The target was an HNH nuclease domain-containing protein from Sphingomonadales, possibly a single domain of it. Its binding site combined a helical surface with neighboring strand and loop residues.

Target sequence: MAGGDPPGPPRCRWSGAAPAEAGYQRHHLIPVALLQRPQMAAMFADLCGEGFVLHRFDLNGLVLPGNERLAWQSGHALHRGPHQAYSDVVAARVEQIRAWHAGAGAADPPAARRVAAMRLRLLQDTLRRALTDRHGAAFWLNRRDPMRLFADRPYLDAAIERLFGE

Starting 80-residue minibinder: MYKFFLEKLYGKDVKSLVEEVVDMYPPDDIVEGELEYYDPEEEDYVAYLSAELKNGDYVVALVFLNDDGTFKASIIIFKK

The two are predicted to dock like this:
């Protein structure tokens, strides 16, 4: 029998995820702000039929340290402040998927839904690994981006290109 | 076959605006709901809300701080 998750605390789901302690922040792997764009909302509404929903934090969320001490201790990426460079890179990849889905949907709508959902899940998995592997402490999700990893986009672009081919 | 709808609300106080959004969806209709506040230095939005409803619909709301110090709630509603 399928049932919904029990009601939890208003912040984040703490079961099976990183602790929701002071100093940690909730991060959406794919920016939920994309839903404000009608063309994006249209794709995501279509993908609900494949069980893909962007709003579920257990599927699109990650709890990351919000200060340098916790980032070093956990080995996870630092989440402090707006991360426009990260968001721009991810948004560009989602836009590629959206454009493909819109085009492919004319010929075979069910296949377009399945493939788009699969690509978005792979993108989420790739981002999750990049931010939570022991290499994650070297990456800061903030506007400063002191290592310039997201502003220059070479690290994330390379990882995402492997996901979507050469 | 979900449809989507975009709505906007405006206000001068983030908590009052969040309460307006929350009040649009009575607790009896909600299977699961989530509310998170962010500092302006954490995200582009200062509040994030989502709710999954008993009828299969769901909603996402984002509250933004405008340059003039007022707030805007962007509400995206998915109806089954």

All structures and effects on binding described here came from computational prediction, not from experiment.

Initially, the binder's strands laid Phe4, Val60, Leu62, Ile76 and Phe78 against a target patch that included Val32, Leu35, Pro38 and Ala45. Binder Tyr48, Ser50 and Tyr58 gathered around target His55. Each design was made from the best one so far, called the parent.

Asp23Asn/Tyr58Met/Ile76Val was predicted to strengthen binding and became the parent. Binder Met58 kept the tyrosine's contacts with target Cys48 and His55 but not Val53, and the smaller Val76 still reached target Leu35. Position 23 had no stable partner before or after. Less bulk was evidently acceptable, although the contacts did not explain the gain.

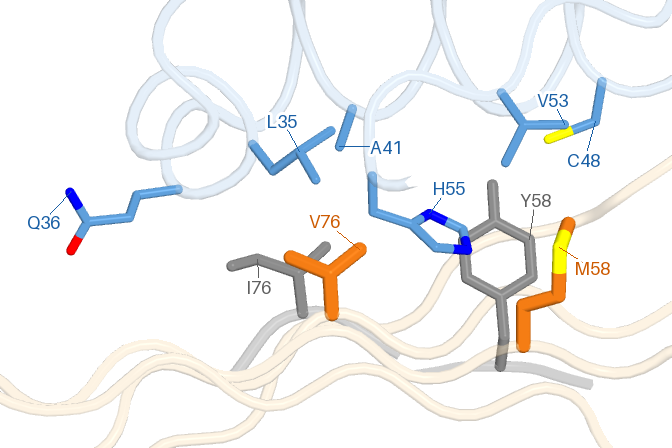
Tyr58Met and Ile76Val near target Leu35, Cys48 and His55, with old side chains gray, new ones orange and target residues blue. Only one of the repeated predictions is pictured each time, with dashes for its possible hydrogen bonds; the text follows the consensus of the predictions, so the two can differ.

Lys15Asp/Val22Ile/Pro27Asp was computed to be neutral, so the parent stayed. In the binder's helix, Ile22 touched target Trp14 but gave up Cys12, and position 15 remained unengaged. Loop residue Asp27 only grazed target Arg13, on which proline had rested, so the opposite charges yielded no salt bridge.

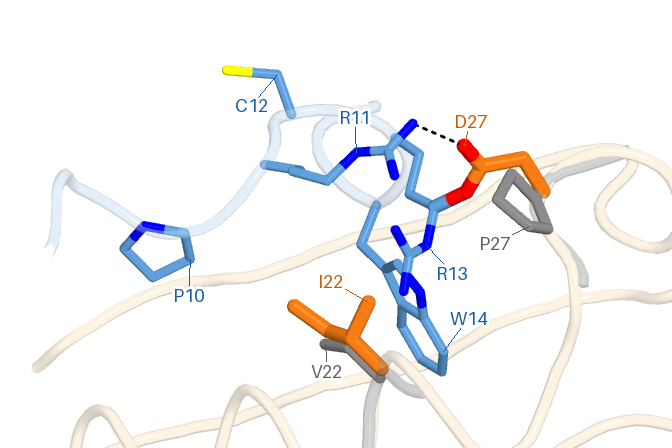
Val22Ile and Pro27Asp beside target Cys12, Arg13 and Trp14.

Phe4Met/Glu19Gly/Pro27Arg was predicted to be very harmful. Binder Met4 lost the ring's contacts with target Ala42 and Ala45, while Arg27 hydrogen-bonded to target Ser15 but brought positive charge close to Arg13. Gly19 had no target partner, though glycine can destabilize a helix. Any of these could have contributed.

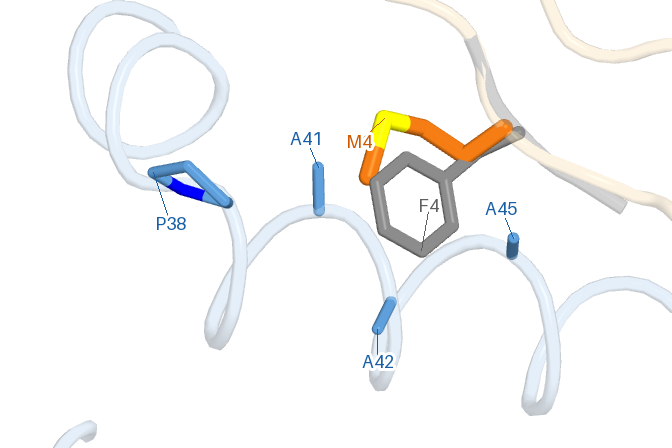
Phe4Met against target Pro38, Ala41, Ala42 and Ala45.

For Lys15Ser/Glu19Met/Glu34Leu, the computed effect was strongly unfavorable. Leucine could not form the salt bridge that had joined binder strand residue Glu34 to target Arg26, and neither helix position had held a steady contact. The binder could no longer be placed reliably, leaving the cause uncertain.

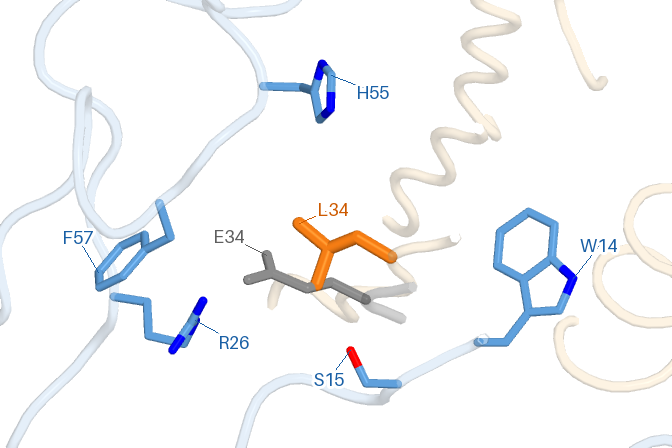
Glu34Leu with target Trp14, Ser15 and Arg26.

Leu6Met/Glu41Asp/Phe64Gln was predicted to be harmless but was not adopted. Binder Met6 kept target Pro38 and added Gln36, and Asp41 preserved a backbone hydrogen bond to target Gly81. Gln64 replaced aromatic packing on target Gln36 with a hydrogen bond, suggesting that this amide accepted either kind of partner.

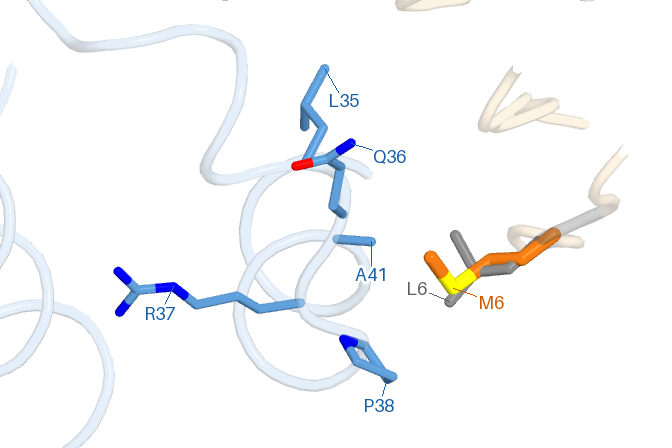
Leu6Met near target Gln36 and Pro38.

Glu19Trp/Glu43Ser/Val76Tyr was predicted to weaken binding greatly, and no dependable complex emerged. In the parent, binder Glu43 had hydrogen-bonded to target His79, and Val76 had lain against target Leu35. Serine may have been too short for the first role, or tyrosine too large for the second.

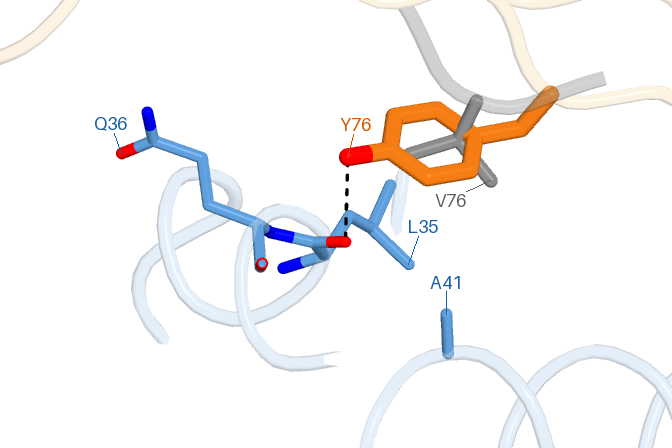
Val76Tyr beside target Leu35, Gln36 and Ala41.

Ser50Ile/Glu52Ser/Leu62Val was computed to be highly unfavorable, again with no trustworthy placement. These strand mutations put a bulkier, nonpolar group beside target His55, removed the carboxylate paired with target Arg56, and shortened the side chain covering target Val32 and Ala33. Their effects could not be separated.

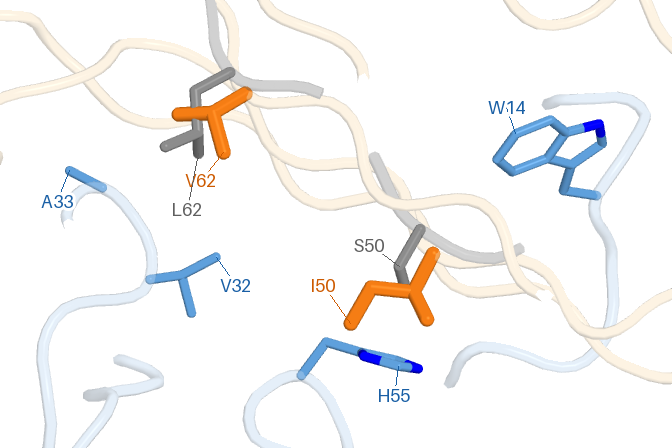
Ser50Ile and Leu62Val with target Val32, Ala33 and His55.

With Glu19Tyr/Pro27Ala/Glu34Met, binding was predicted to weaken. Binder Met34 lay against target Ala17 and Arg26 but could not pair with the arginine's charge. Ala27 lost contact with target Arg13, and Tyr19 found no partner. Nonpolar packing may have been a poor substitute for the salt bridge, although both designs that replaced Glu34 also changed Glu19.

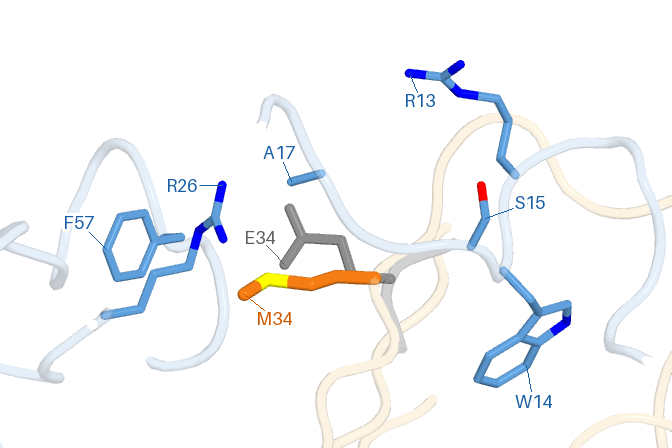
Glu34Met near target Ala17 and Arg26.

Gly33Glu/Glu41Leu/Val60Leu was predicted to be severely harmful. Binder Gly33 had shared a backbone hydrogen bond with target Ser15, whereas glutamate bonded to the backbone of Arg13 and Trp14 instead. Leu41 lost the bond to target Gly81, and Leu60 kept valine's partners. Despite its new contacts, a side chain at position 33 may have disturbed the fit between binder strand and target loop.

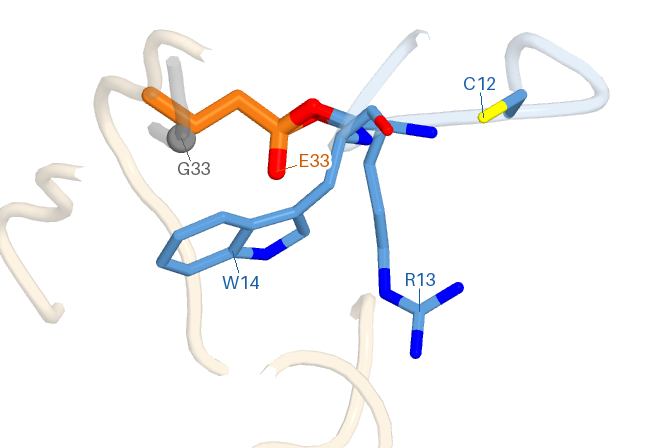
Gly33Glu alongside target Cys12, Arg13 and Trp14.

Asp13Glu/Glu42Gln/Phe64Met was computed to be unfavorable. Binder Gln42 still touched target Gln25 but no longer hydrogen-bonded to it, and position 13 stayed unengaged. Met64 scarcely reached target Gln36, which also lost its hydrogen bond from binder Ser74. A looser hold on these glutamines was a plausible cause.

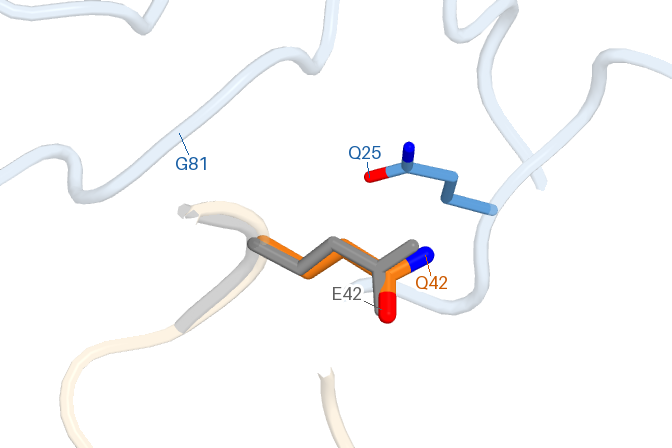
Glu42Gln with target Gln25 and Gly81.

Leu35Val/Ser50Thr was predicted to be helpful and was carried forward. Binder Val35 retained the backbone bond to target Ser15, added one to Ala17 and touched Trp14. Thr50 met target His55 as serine had. Both new residues are beta-branched and favor strands, so they may have steadied the sheet against the target loop. The gain came despite loss of the salt bridge from binder Glu52 to target Arg56.

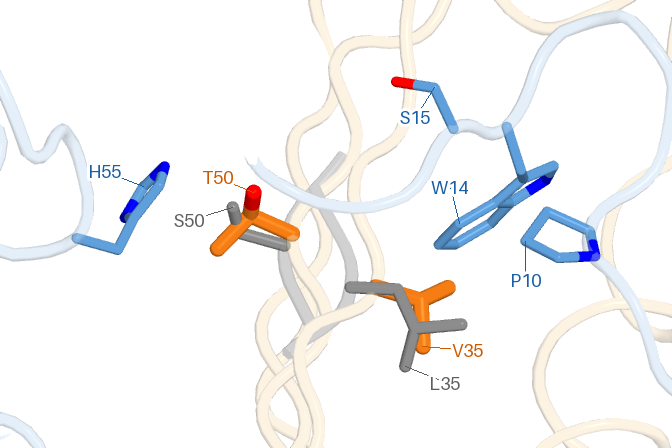
Leu35Val and Ser50Thr near target Trp14, Ser15 and His55.

Lys15Asp/Ile30Val/Leu62Phe was computed to be favorable and became the parent. Binder Phe62 extended leucine's coverage of target Val32 and Ala33 to Gln36. Asp15 formed a salt bridge with target Arg11, which it had not done in the earlier combination. Val30 largely withdrew from target Arg13 and Trp14, while the backbones of binder Val22 and Tyr25 gained hydrogen bonds to Arg13. No single mutation could be credited.

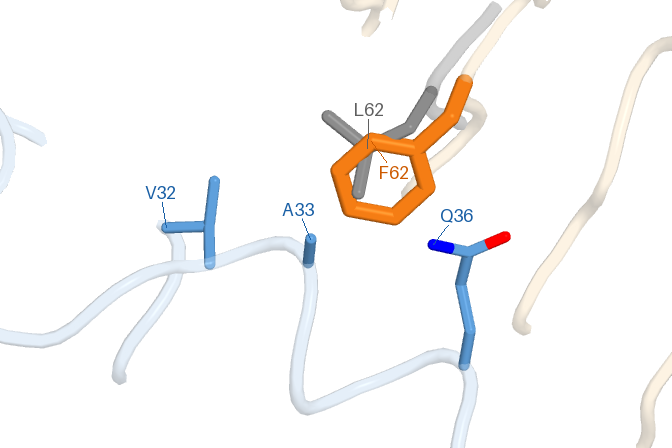
Leu62Phe against target Val32, Ala33 and Gln36.

Glu41Asn/Glu42His left predicted binding about the same, and the parent was kept. Where the binder's loop glutamates had only brushed the target, Asn41 made a backbone bond to target Gly81 and His42 hydrogen-bonded to target Gln25. Such bonds may earn little because they replace bonds to water.

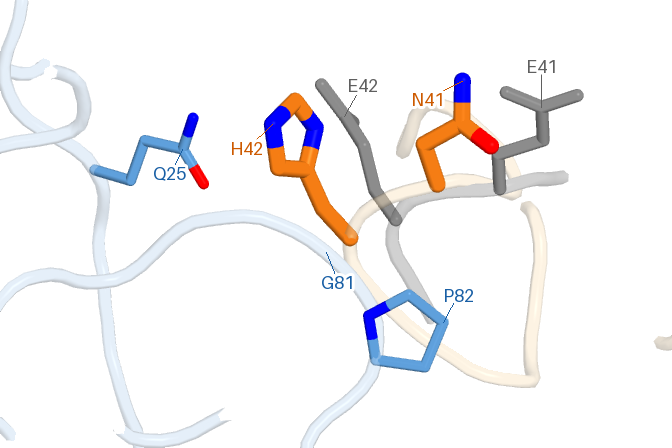
Glu41Asn and Glu42His beside target Gln25, Gly81 and Pro82.

Tyr25Gly/Tyr45Phe/Glu52Gln was predicted to weaken binding sharply. Binder Gly25 lost both the packing on target Trp14 and the backbone bond to Arg13. Gln52 gave up the salt bridge to target Arg56, which the parent had regained. Closer contact between binder Phe45 and target Val32, along with gains elsewhere, apparently did not compensate.

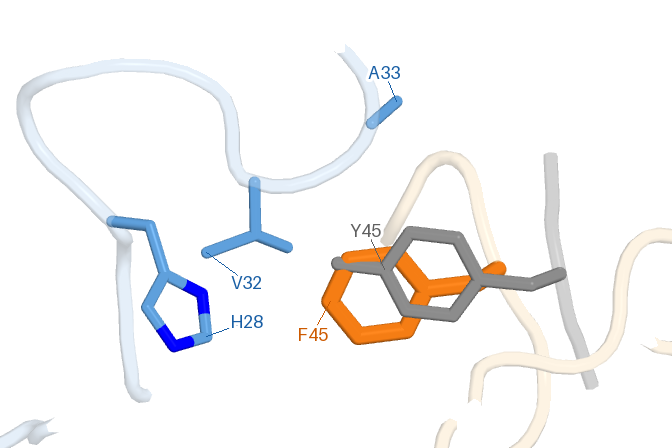
Tyr45Phe near target His28, Val32 and Ala33.

For Val22Trp/Phe62Trp/Phe78Leu, the computed result was markedly unfavorable, and the binder shifted on the target. Its Trp22 met target Pro10 in place of Arg13 and Trp14. Trp62 added target Leu35, while Leu78 lost that residue and His55. The large indoles may have pushed the binder out of register.

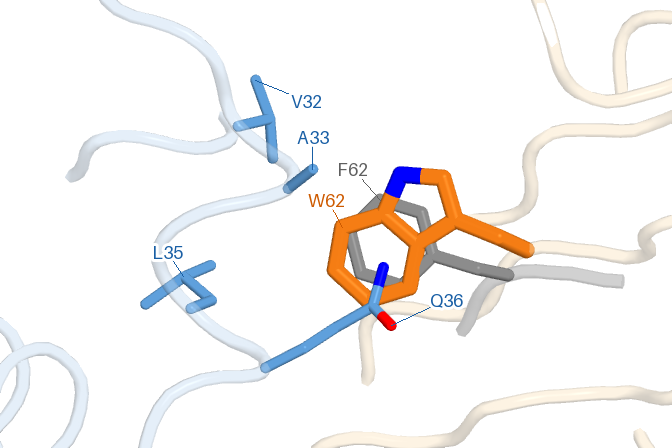
Phe62Trp with target Val32, Ala33, Leu35 and Gln36.

Val22Ile/Ser74Asn was predicted to be harmless, with no gain to carry forward. Binder Ile22 kept valine's contacts with target Arg13 and Trp14, and Asn74 hydrogen-bonded to target Gln36 as serine had. Both conservative mutations thus preserved the local chemistry.

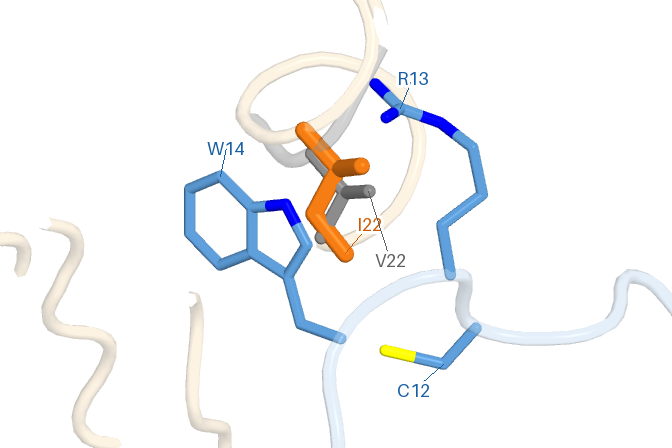
Val22Ile beside target Cys12, Arg13 and Trp14.

The best design carried Lys15Asp/Asp23Asn/Ile30Val/Leu35Val/Ser50Thr/Tyr58Met/Leu62Phe/Ile76Val. It was computed to be far more favorable than the start, with a confidently modelled interface.

Its sequence: MYKFFLEKLYGKDVDSLVEEVVNMYPPDDVVEGEVEYYDPEEEDYVAYLTAELKNGDMVVAFVFLNDDGTFKASIVIFKK

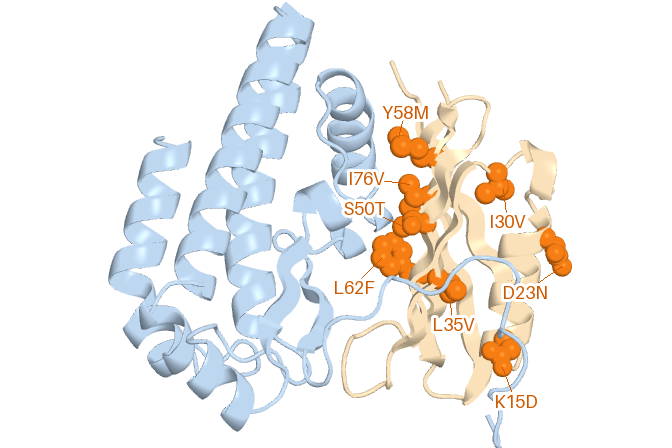
The whole final complex, with the target pale blue, the binder pale orange and the mutated side chains as orange spheres.

On the target's helical patch, the predictions favored a hydrophobic binder sheet, with phenylalanine at positions 4, 62 and 78, valine at 60 and 76, and methionine at 58. At its margins, they favored binder Thr50 beside target His55, a small hydrogen-bonding residue at 74 for target Gln36, and Glu52 near target Arg56. The target loop from Arg11 to Ala17 was best held by backbone pairing with binder Gly33 and Val35, supported by Asp15, Tyr25 and valine or isoleucine at 22.

Because mutations were always combined, the features to avoid remained inferences. The predictions disfavored designs with very large rings at binder positions 22, 62 or 76, loss of the rings at 4, 25 or 78, glutamate at 33, replacement of Glu19, Glu34 or Glu52, or positive charge facing target Arg13.